Nanobody design against a Parachlamydiales antibiotic biosynthesis monooxygenase

The nanobody covers a surface made of two helical stretches and an adjoining loop on an antibiotic biosynthesis monooxygenase from Parachlamydiales. A tyrosine and several aliphatic side chains lie there among glutamates and other polar residues. All structures and outcomes here come from a predictive model rather than from measurement, and real binding may differ.

Target sequence: MFAVIYRGYVKTGCEAYYLECWTTVASYFVEECGALGSTLHKTDEGMWIAYSKWPDKATRDALWSSGKGEANAKLPLHVQEAINGLKLCLEEEKLLPEICMEVLEEIAPRRF

Starting nanobody: EVQLVESGGGLVQAGGSLRLSCVASGITISGIAMAWYRQPPGNERDWVATISKTFTYYADSVKGRFTVSRDNAKNTLYLQMNSLEPEDTATYYCWDIKRDIWGQGTLVTVSS

Co-folded model of the target and the binder:
Amino acid sequence: MFAVIYRGYVKTGCEAYYLECWTTVASYFVEECGALGSTLHKTDEGMWIAYSKWPDKATRDALWSSGKGEANAKLPLHVQEAINGLKLCLEEEKLLPEICMEVLEEIAPRRF
Amino acid sequence: EVQLVESGGGLVQAGGSLRLSCVASGITISGIAMAWYRQPPGNERDWVATISKTFTYYADSVKGRFTVSRDNAKNTLYLQMNSLEPEDTATYYCWDIKRDIWGQGTLVTVSS
Repeated sequence: MFAVIYRGYVKTGCEAYYLECWTTVASYFVEECGALGSTLHKTDEGMWIAYSKWPDKATRDALWSSGKGEANAKLPLHVQEAINGLKLCLEEEKLLPEICMEVLEEIAPRRF
Repeated sequence: EVQLVESGGGLVQAGGSLRLSCVASGITISGIAMAWYRQPPGNERDWVATISKTFTYYADSVKGRFTVSRDNAKNTLYLQMNSLEPEDTATYYCWDIKRDIWGQGTLVTVSS
């Protein structure tokens, strides 16, 4: 199981539009692309953090063109435009690299 | 050199309608992300709606009542506001998100 953390800062005034775009993209990835869940966070310091799970890294990577997180042209237009909205709303000078992780152990409150 | 000029604000009774215009000069607005924001008296600017290349996004408070559109031939962004409520009273601004350029605003007052 593969997990990834995305981190960044949202431009003042873009927060609501960013959240709408993120919800559109994350929902499509879970519903249509095999993503295993995603959670969006904001830290006390104002950083926005998304945690997403996938069956493997290759499944996640298939949704992106090579380099820089550009959307795959096979994604629906509304998803591609939402991805562009996410990029537009981020403070470009504060971009941080993704953190790719192997899920070693997961403890959940119930069986699922 | 880039200018955005809003118009169409005024006094309207609750339940009424207005159409706001944002005329752009110095840029072509076709295919770029544009937004409407509003600033209620004594409050901060709130997101209202965004139009991307081909899709529109709305704040929950205006969904189903407001419609954002553009006329590429007139280089003009529109906000059609229906079923207006006193809570819609604000100065309305258009925004070029990428260039961070705002219009001067147009005042909408909704009386009960």

Numbering runs sequentially along each chain and follows no antibody scheme. In the starting model, the binder's CDR2 hydrogen bonds to target Glu81 through Ser52, Thr54 and the backbone of Phe55. Binder Trp47, Thr50, Tyr57 and Ile97 gather around target Tyr17. Framework Tyr37 and CDR3 Trp95 meet the target loop at Gly13 and Cys14 respectively, while CDR3 Ile97 and Lys98 rest against target Leu88. Each variant is made from the running best, initially this design, and compared with it.

K53N+T54N+Y57L is predicted to be severely damaging. Of these CDR2 residues, Lys53 only grazes target Glu81, Thr54 hydrogen bonds to it, and Tyr57 lies against target Tyr17 and Glu20. The variant cannot be placed reliably on the target, so its contacts are unknown and no single substitution can be blamed.

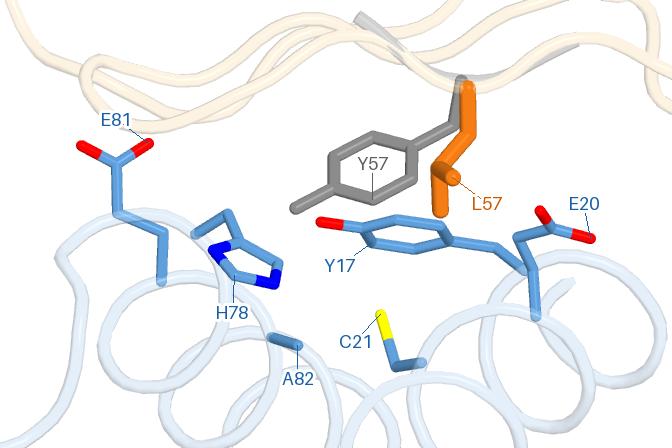
Y57L, overlaid on the earlier pose near target Tyr17, Glu20 and Glu81, with the old side chain gray, the new one orange and target residues blue. Each close-up shows one of several predicted models, with close polar atoms joined by dashes; only those that persist from model to model count as bonds in the text.

A33V, in CDR1, is predicted to be advantageous. Alanine hardly reaches target Leu88, whereas valine packs against both Leu88 and Tyr17. Its extra methyl groups probably fill a small hydrophobic space between those target side chains. This variant becomes the running best.

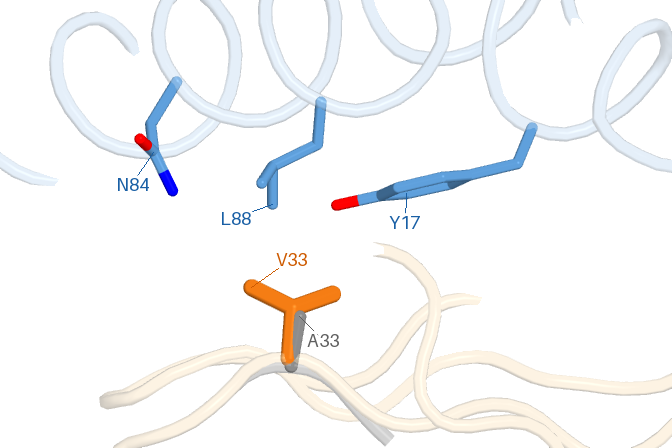
A33V beside target Tyr17, Asn84 and Leu88.

For V33Q+K53R+K98G, the predicted effect is strongly damaging. In the running best, Val33 touches target Tyr17 and Leu88, the Lys53 backbone hydrogen bonds to target Glu81, and Lys98 leans on target Leu88. No dependable complex emerges. A polar glutamine and a glycine may cover the leucine poorly, though their effects cannot be separated from the arginine's.

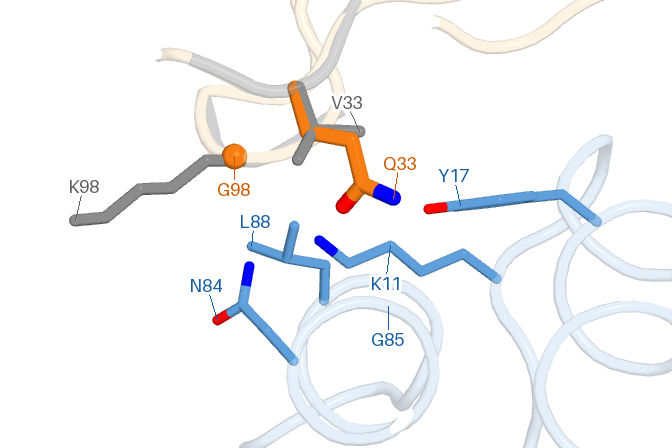
V33Q and K98G, overlaid on the earlier pose near target Lys11, Tyr17 and Leu88.

K98M alone is predicted to be highly damaging. Methionine might seem a natural partner for target Leu88, which this CDR3 lysine contacts, yet the variant's placement is uncertain. The lost positive charge may matter, but the contacts do not explain the result.

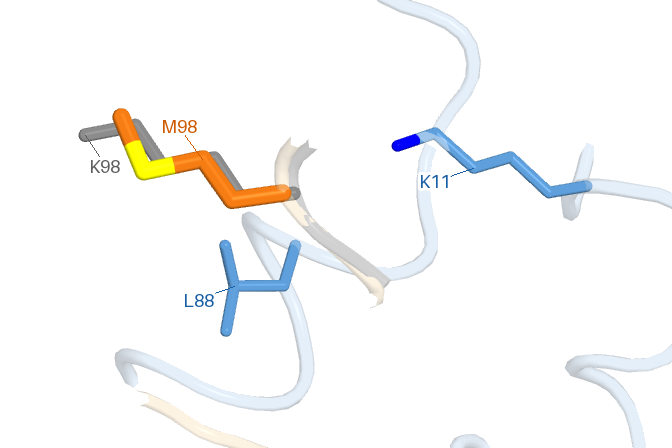
K98M, overlaid on the earlier pose beside target Lys11 and Leu88.

The combination T50Y+F55K+W95Y is predicted to be very damaging. It alters binder Thr50 against target Tyr17, binder Phe55 against target Leu77, His78 and Glu81, and binder Trp95 against target Gly13 and Cys14. Crowding at position 50 or lost hydrophobic surface at the others could contribute, but there is no trustworthy structure to check.

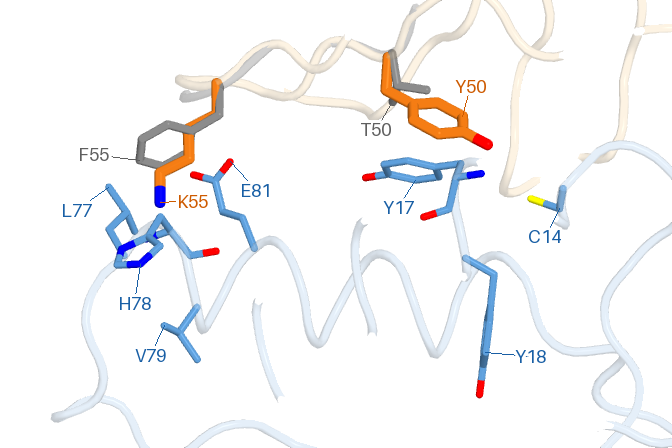
T50Y and F55K, overlaid on the earlier pose near target Tyr17, Leu77, His78 and Glu81.

W95N, in CDR3, is also predicted to be severely damaging. Tryptophan lays a broad ring against target Gly13 and Cys14, and with asparagine the model finds no convincing arrangement. A small polar amide probably cannot supply the flat surface that this loop rests on.

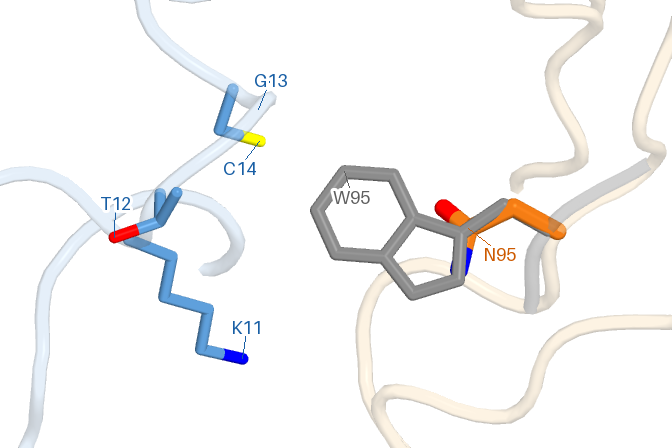
W95N, overlaid on the earlier pose along the target segment from Lys11 to Cys14.

With V33L+T50L+I97Y, the prediction is a strongly damaging change. All three original binder residues touch target Tyr17. Ile97 also contacts target Cys14 and Leu88 and hydrogen bonds through its backbone to target Lys11. Every replacement is larger, so together they may overfill the space around the tyrosine, although the new contacts cannot be established.

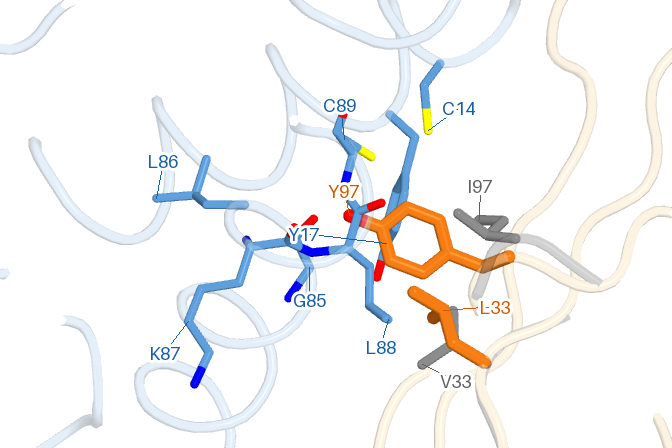
I97Y and V33L, overlaid on the earlier pose near target Cys14, Tyr17 and Leu88.

T54V is predicted to be highly damaging. This CDR2 threonine touches target Leu77 and hydrogen bonds to target Glu81 through both backbone and side chain. Valine has nearly the same shape, with a methyl in place of the hydroxyl, yet yields no reliable complex. This suggests that a side chain able to donate a hydrogen bond to the glutamate matters here.

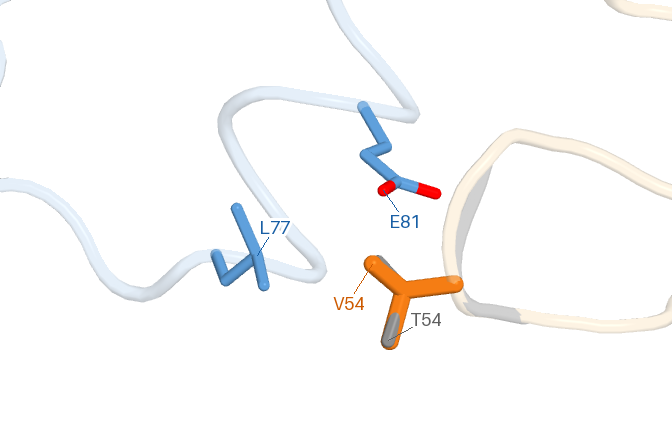
T54V beside target Leu77 and Glu81.

Nearby in CDR2, S52Q is predicted to be very damaging. Serine hydrogen bonds to target Glu81, and with glutamine the binder's position becomes uncertain. Glutamine can also form hydrogen bonds, but its longer chain may carry the polar group too far for this site.

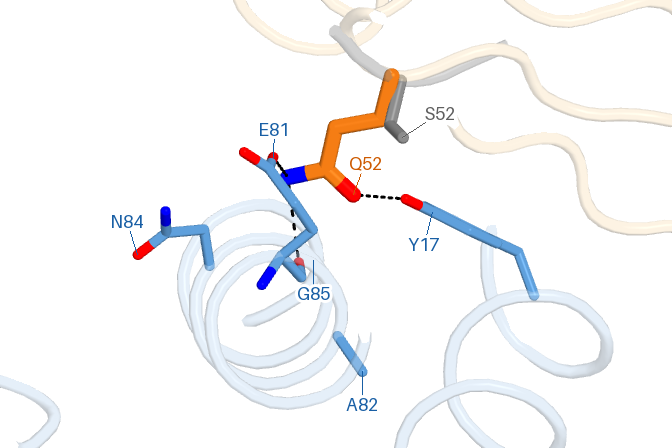
S52Q with target Tyr17, Glu81 and Asn84.

S52D+F55T+Y57F is predicted to be advantageous. Binder Asp52 hydrogen bonds to target Asn84 in place of serine's bond to target Glu81, and it sits against that glutamate despite their like charges. Binder Thr55 gives up phenylalanine's contact with target Leu77, stays against His78 and Glu81, and hydrogen bonds to the latter through backbone and hydroxyl. Binder Phe57 keeps tyrosine's contacts with target Tyr17 and Glu20 and adds Cys21 and Ala82, a nonpolar pair that may suit a ring without a hydroxyl.

Elsewhere, framework Lys63 gains a salt bridge to target Glu20, though framework Asp60 also brings a like charge close to it. Binder Val33 loses touch with target Tyr17, and binder Lys53 loses its backbone bond to target Glu81. The gain belongs to the three substitutions as a set, and all join A33V in the running best.

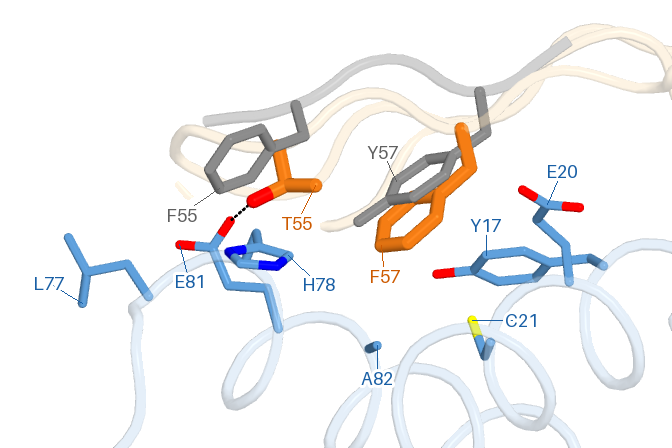
Y57F and F55T among target Tyr17, Glu20, Cys21, His78, Glu81 and Ala82.

A severely damaging effect is predicted for K53Y+Y58H+W95Y. Binder Tyr53 reaches target Leu77, where lysine only skimmed Glu81, and position 58 remains at the fringe of target Glu20. Binder Tyr95 loses tryptophan's contact with target Cys14 and finds no steady replacement, while the backbone bond from binder Thr54 to target Glu81 disappears. The loss at position 95 echoes W95N but is not isolated here.

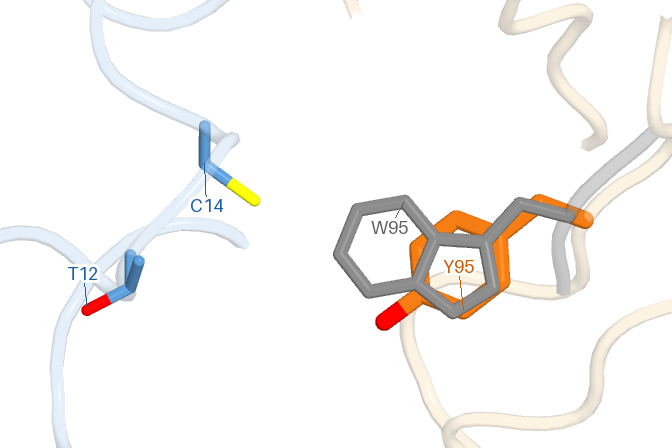
W95Y beside target Thr12 and Cys14.

V33W is predicted to be strongly damaging. Valine rests on target Leu88, but tryptophan lies against target Ala16, Tyr17 and Glu20 and hydrogen bonds to the glutamate, with the whole nanobody docked differently. The ring is probably too large for the original site, so its new contacts come at the cost of the earlier arrangement.

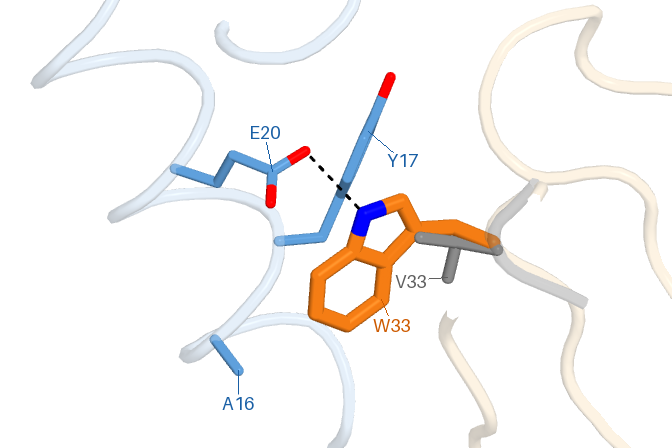
V33W near target Ala16, Tyr17 and Glu20, with the earlier binder overlaid on the new pose.

The substitution T55V is predicted to be highly damaging. Valine still touches target His78 and Glu81 and adds Leu77, but threonine's hydrogen bonds to Glu81 are gone, as is the backbone bond from binder Thr54. Binder Phe57 trades target Cys21 for Glu81, and binder Lys53 gains a salt bridge to that glutamate. These additions apparently cannot replace the hydrogen bonding that the threonine supports.

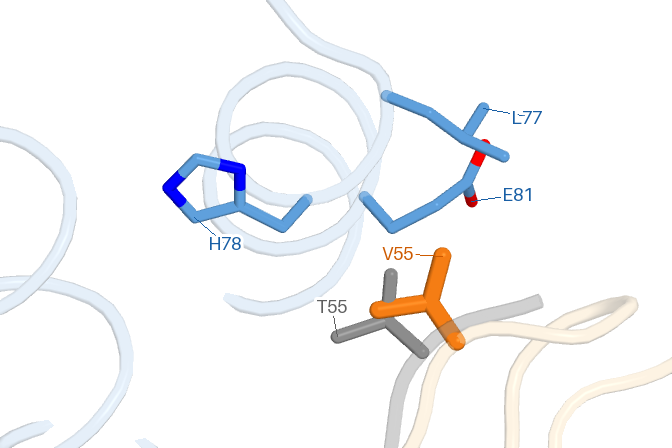
T55V beside target Leu77, His78 and Glu81.

K53G is likewise predicted to be very damaging. Both lysine and glycine make only glancing contact with target Glu81, so the contacts offer no explanation. One possibility is that a flexible glycine loosens the CDR2 turn that presents the neighbouring residues to the target.

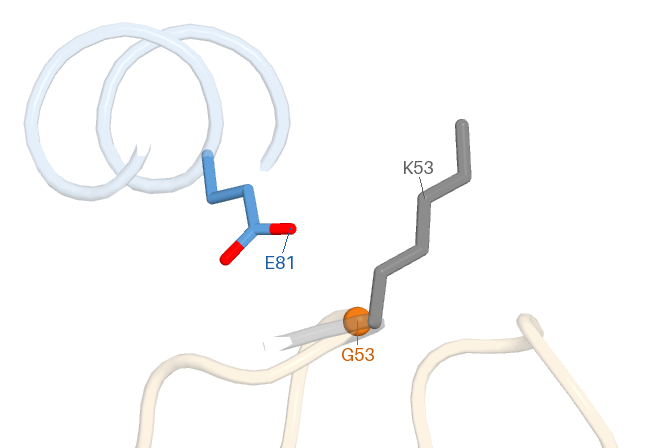
K53G near target Glu81.

For T54H, the predicted effect is advantageous. Like threonine, histidine hydrogen bonds to target Glu81 through backbone and side chain, and it also packs against target Leu77 and Glu81. Taken with T54V, this suggests that the position benefits from added surface when hydrogen bonding is preserved. His54 is carried into the running best.

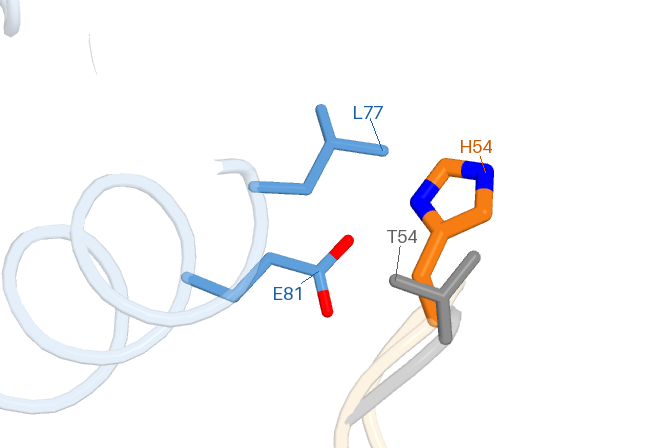
T54H beside target Leu77 and Glu81.

K53E is predicted to be tolerated, with essentially no change. Lysine scarcely meets target Glu81, and glutamate places a like charge near it at no evident cost. The contrast with K53G suggests that having a side chain here matters more than its charge. The running best keeps Lys53.

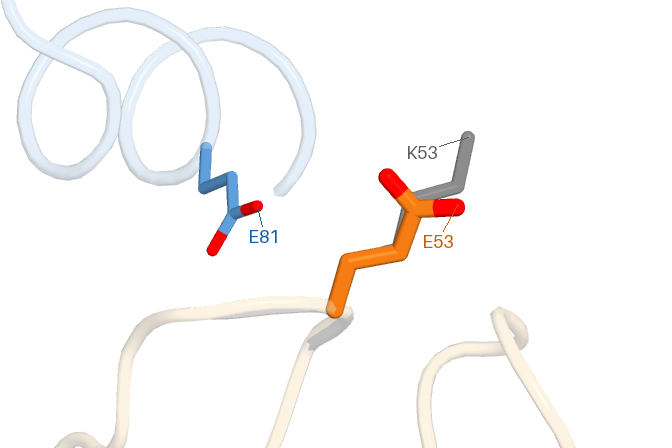
K53E near target Glu81.

Back in CDR1, V33S is predicted to be severely damaging. Serine forms a hydrogen bond to target Asn84 but gives up valine's contact with target Leu88. Nonpolar packing seems worth more here than a polar bond that must compete with water.

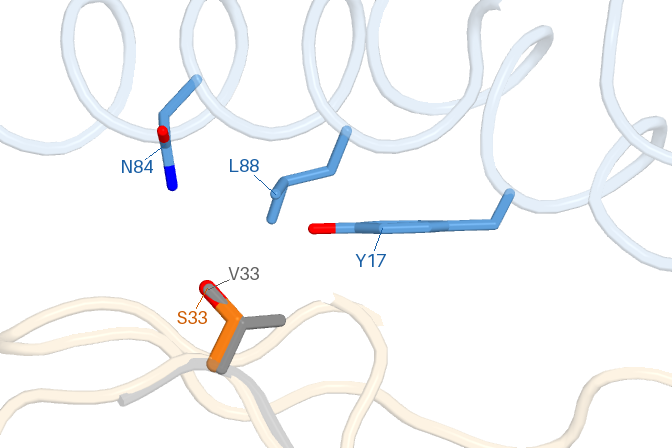
V33S with target Tyr17, Asn84 and Leu88.

F57L+Y58W+I97V is predicted to be strongly damaging. Binder Phe57 spans target Tyr17, Glu20, Cys21 and Ala82, binder Tyr58 just brushes target Glu20, and binder Ile97 touches target Tyr17 and Leu88. Shrinking the two well-packed side chains could leave gaps, but the variant has no clear placement, and the bulkier Trp58 may contribute too.

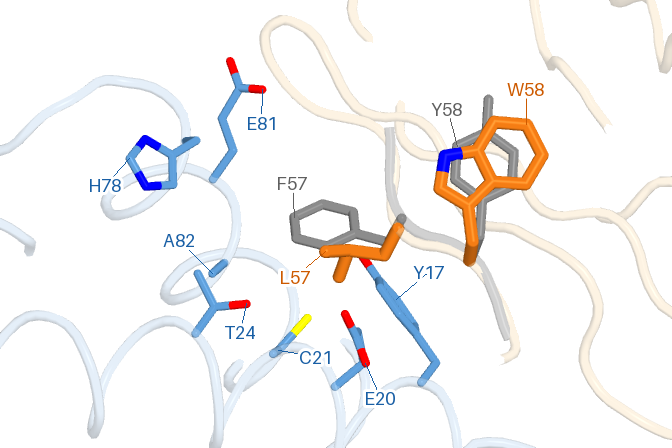
F57L and Y58W, overlaid on the earlier pose near target Tyr17, Glu20, Cys21 and Ala82.

The prediction for D52F+K53R+F57W is a highly damaging change. Phenylalanine cannot reproduce the hydrogen bond from binder Asp52 to target Asn84, and tryptophan may not fit where binder Phe57 meets target Cys21 and Ala82. Binder Lys53 has little contact to lose. Without a credible complex, the cause remains unresolved.

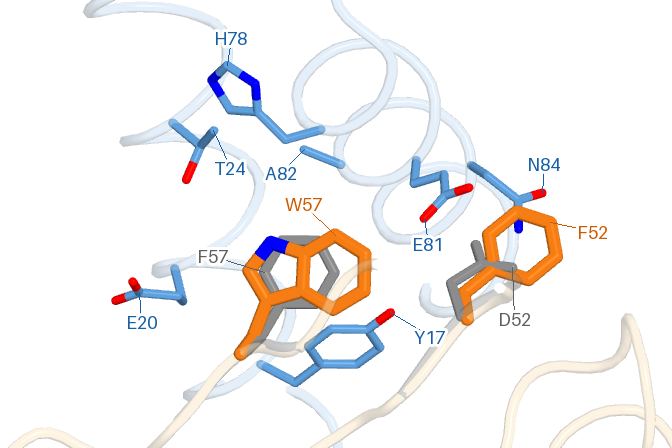
F57W and D52F, overlaid on the earlier pose near target Tyr17, Glu20, Glu81 and Asn84.

The best design overall carries A33V+S52D+T54H+F55T+Y57F. Together these are predicted to be strongly advantageous relative to the start, and the interface is modelled with confidence.

Final nanobody: EVQLVESGGGLVQAGGSLRLSCVASGITISGIVMAWYRQPPGNERDWVATIDKHTTFYADSVKGRFTVSRDNAKNTLYLQMNSLEPEDTATYYCWDIKRDIWGQGTLVTVSS

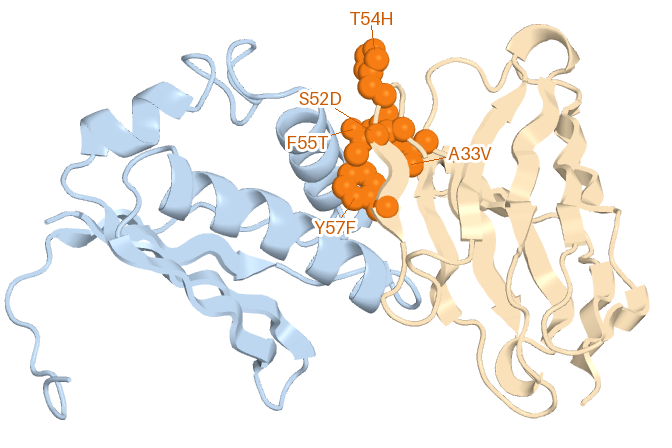
The whole final complex, with the target pale blue, the binder pale orange and the side chains that differ from the start as orange spheres.

Against this target, the predictions favor a CDR2 that surrounds target Glu81 with hydrogen bond donors. Histidine at binder position 54 and threonine at 55 serve this role, and valine is a poor substitute at either. Binder Asp52, bonded to target Asn84, and binder Phe57, lying across both helices, are favored in combination with Thr55, though their separate contributions are unknown.

The predictions also favor closely sized, mostly nonpolar packing around target Tyr17 and Leu88, supplied by binder Val33, Trp47, Thr50, Phe57 and Ile97. At position 33, valine is preferred to the smaller alanine, the polar serine and the bulky tryptophan. In CDR3, Trp95 is best kept against the target loop and Lys98 beside target Leu88. Framework Tyr37 and Lys63 add polar contacts with target Gly13 and Glu20, though their importance is untested. Binder position 53 accepts either charge but not glycine. The changes to avoid, on these predictions, are those that remove side-chain donors at 54 and 55, put a long glutamine at 52, shrink the ring at 95, or crowd the small hydrophobic site at 33.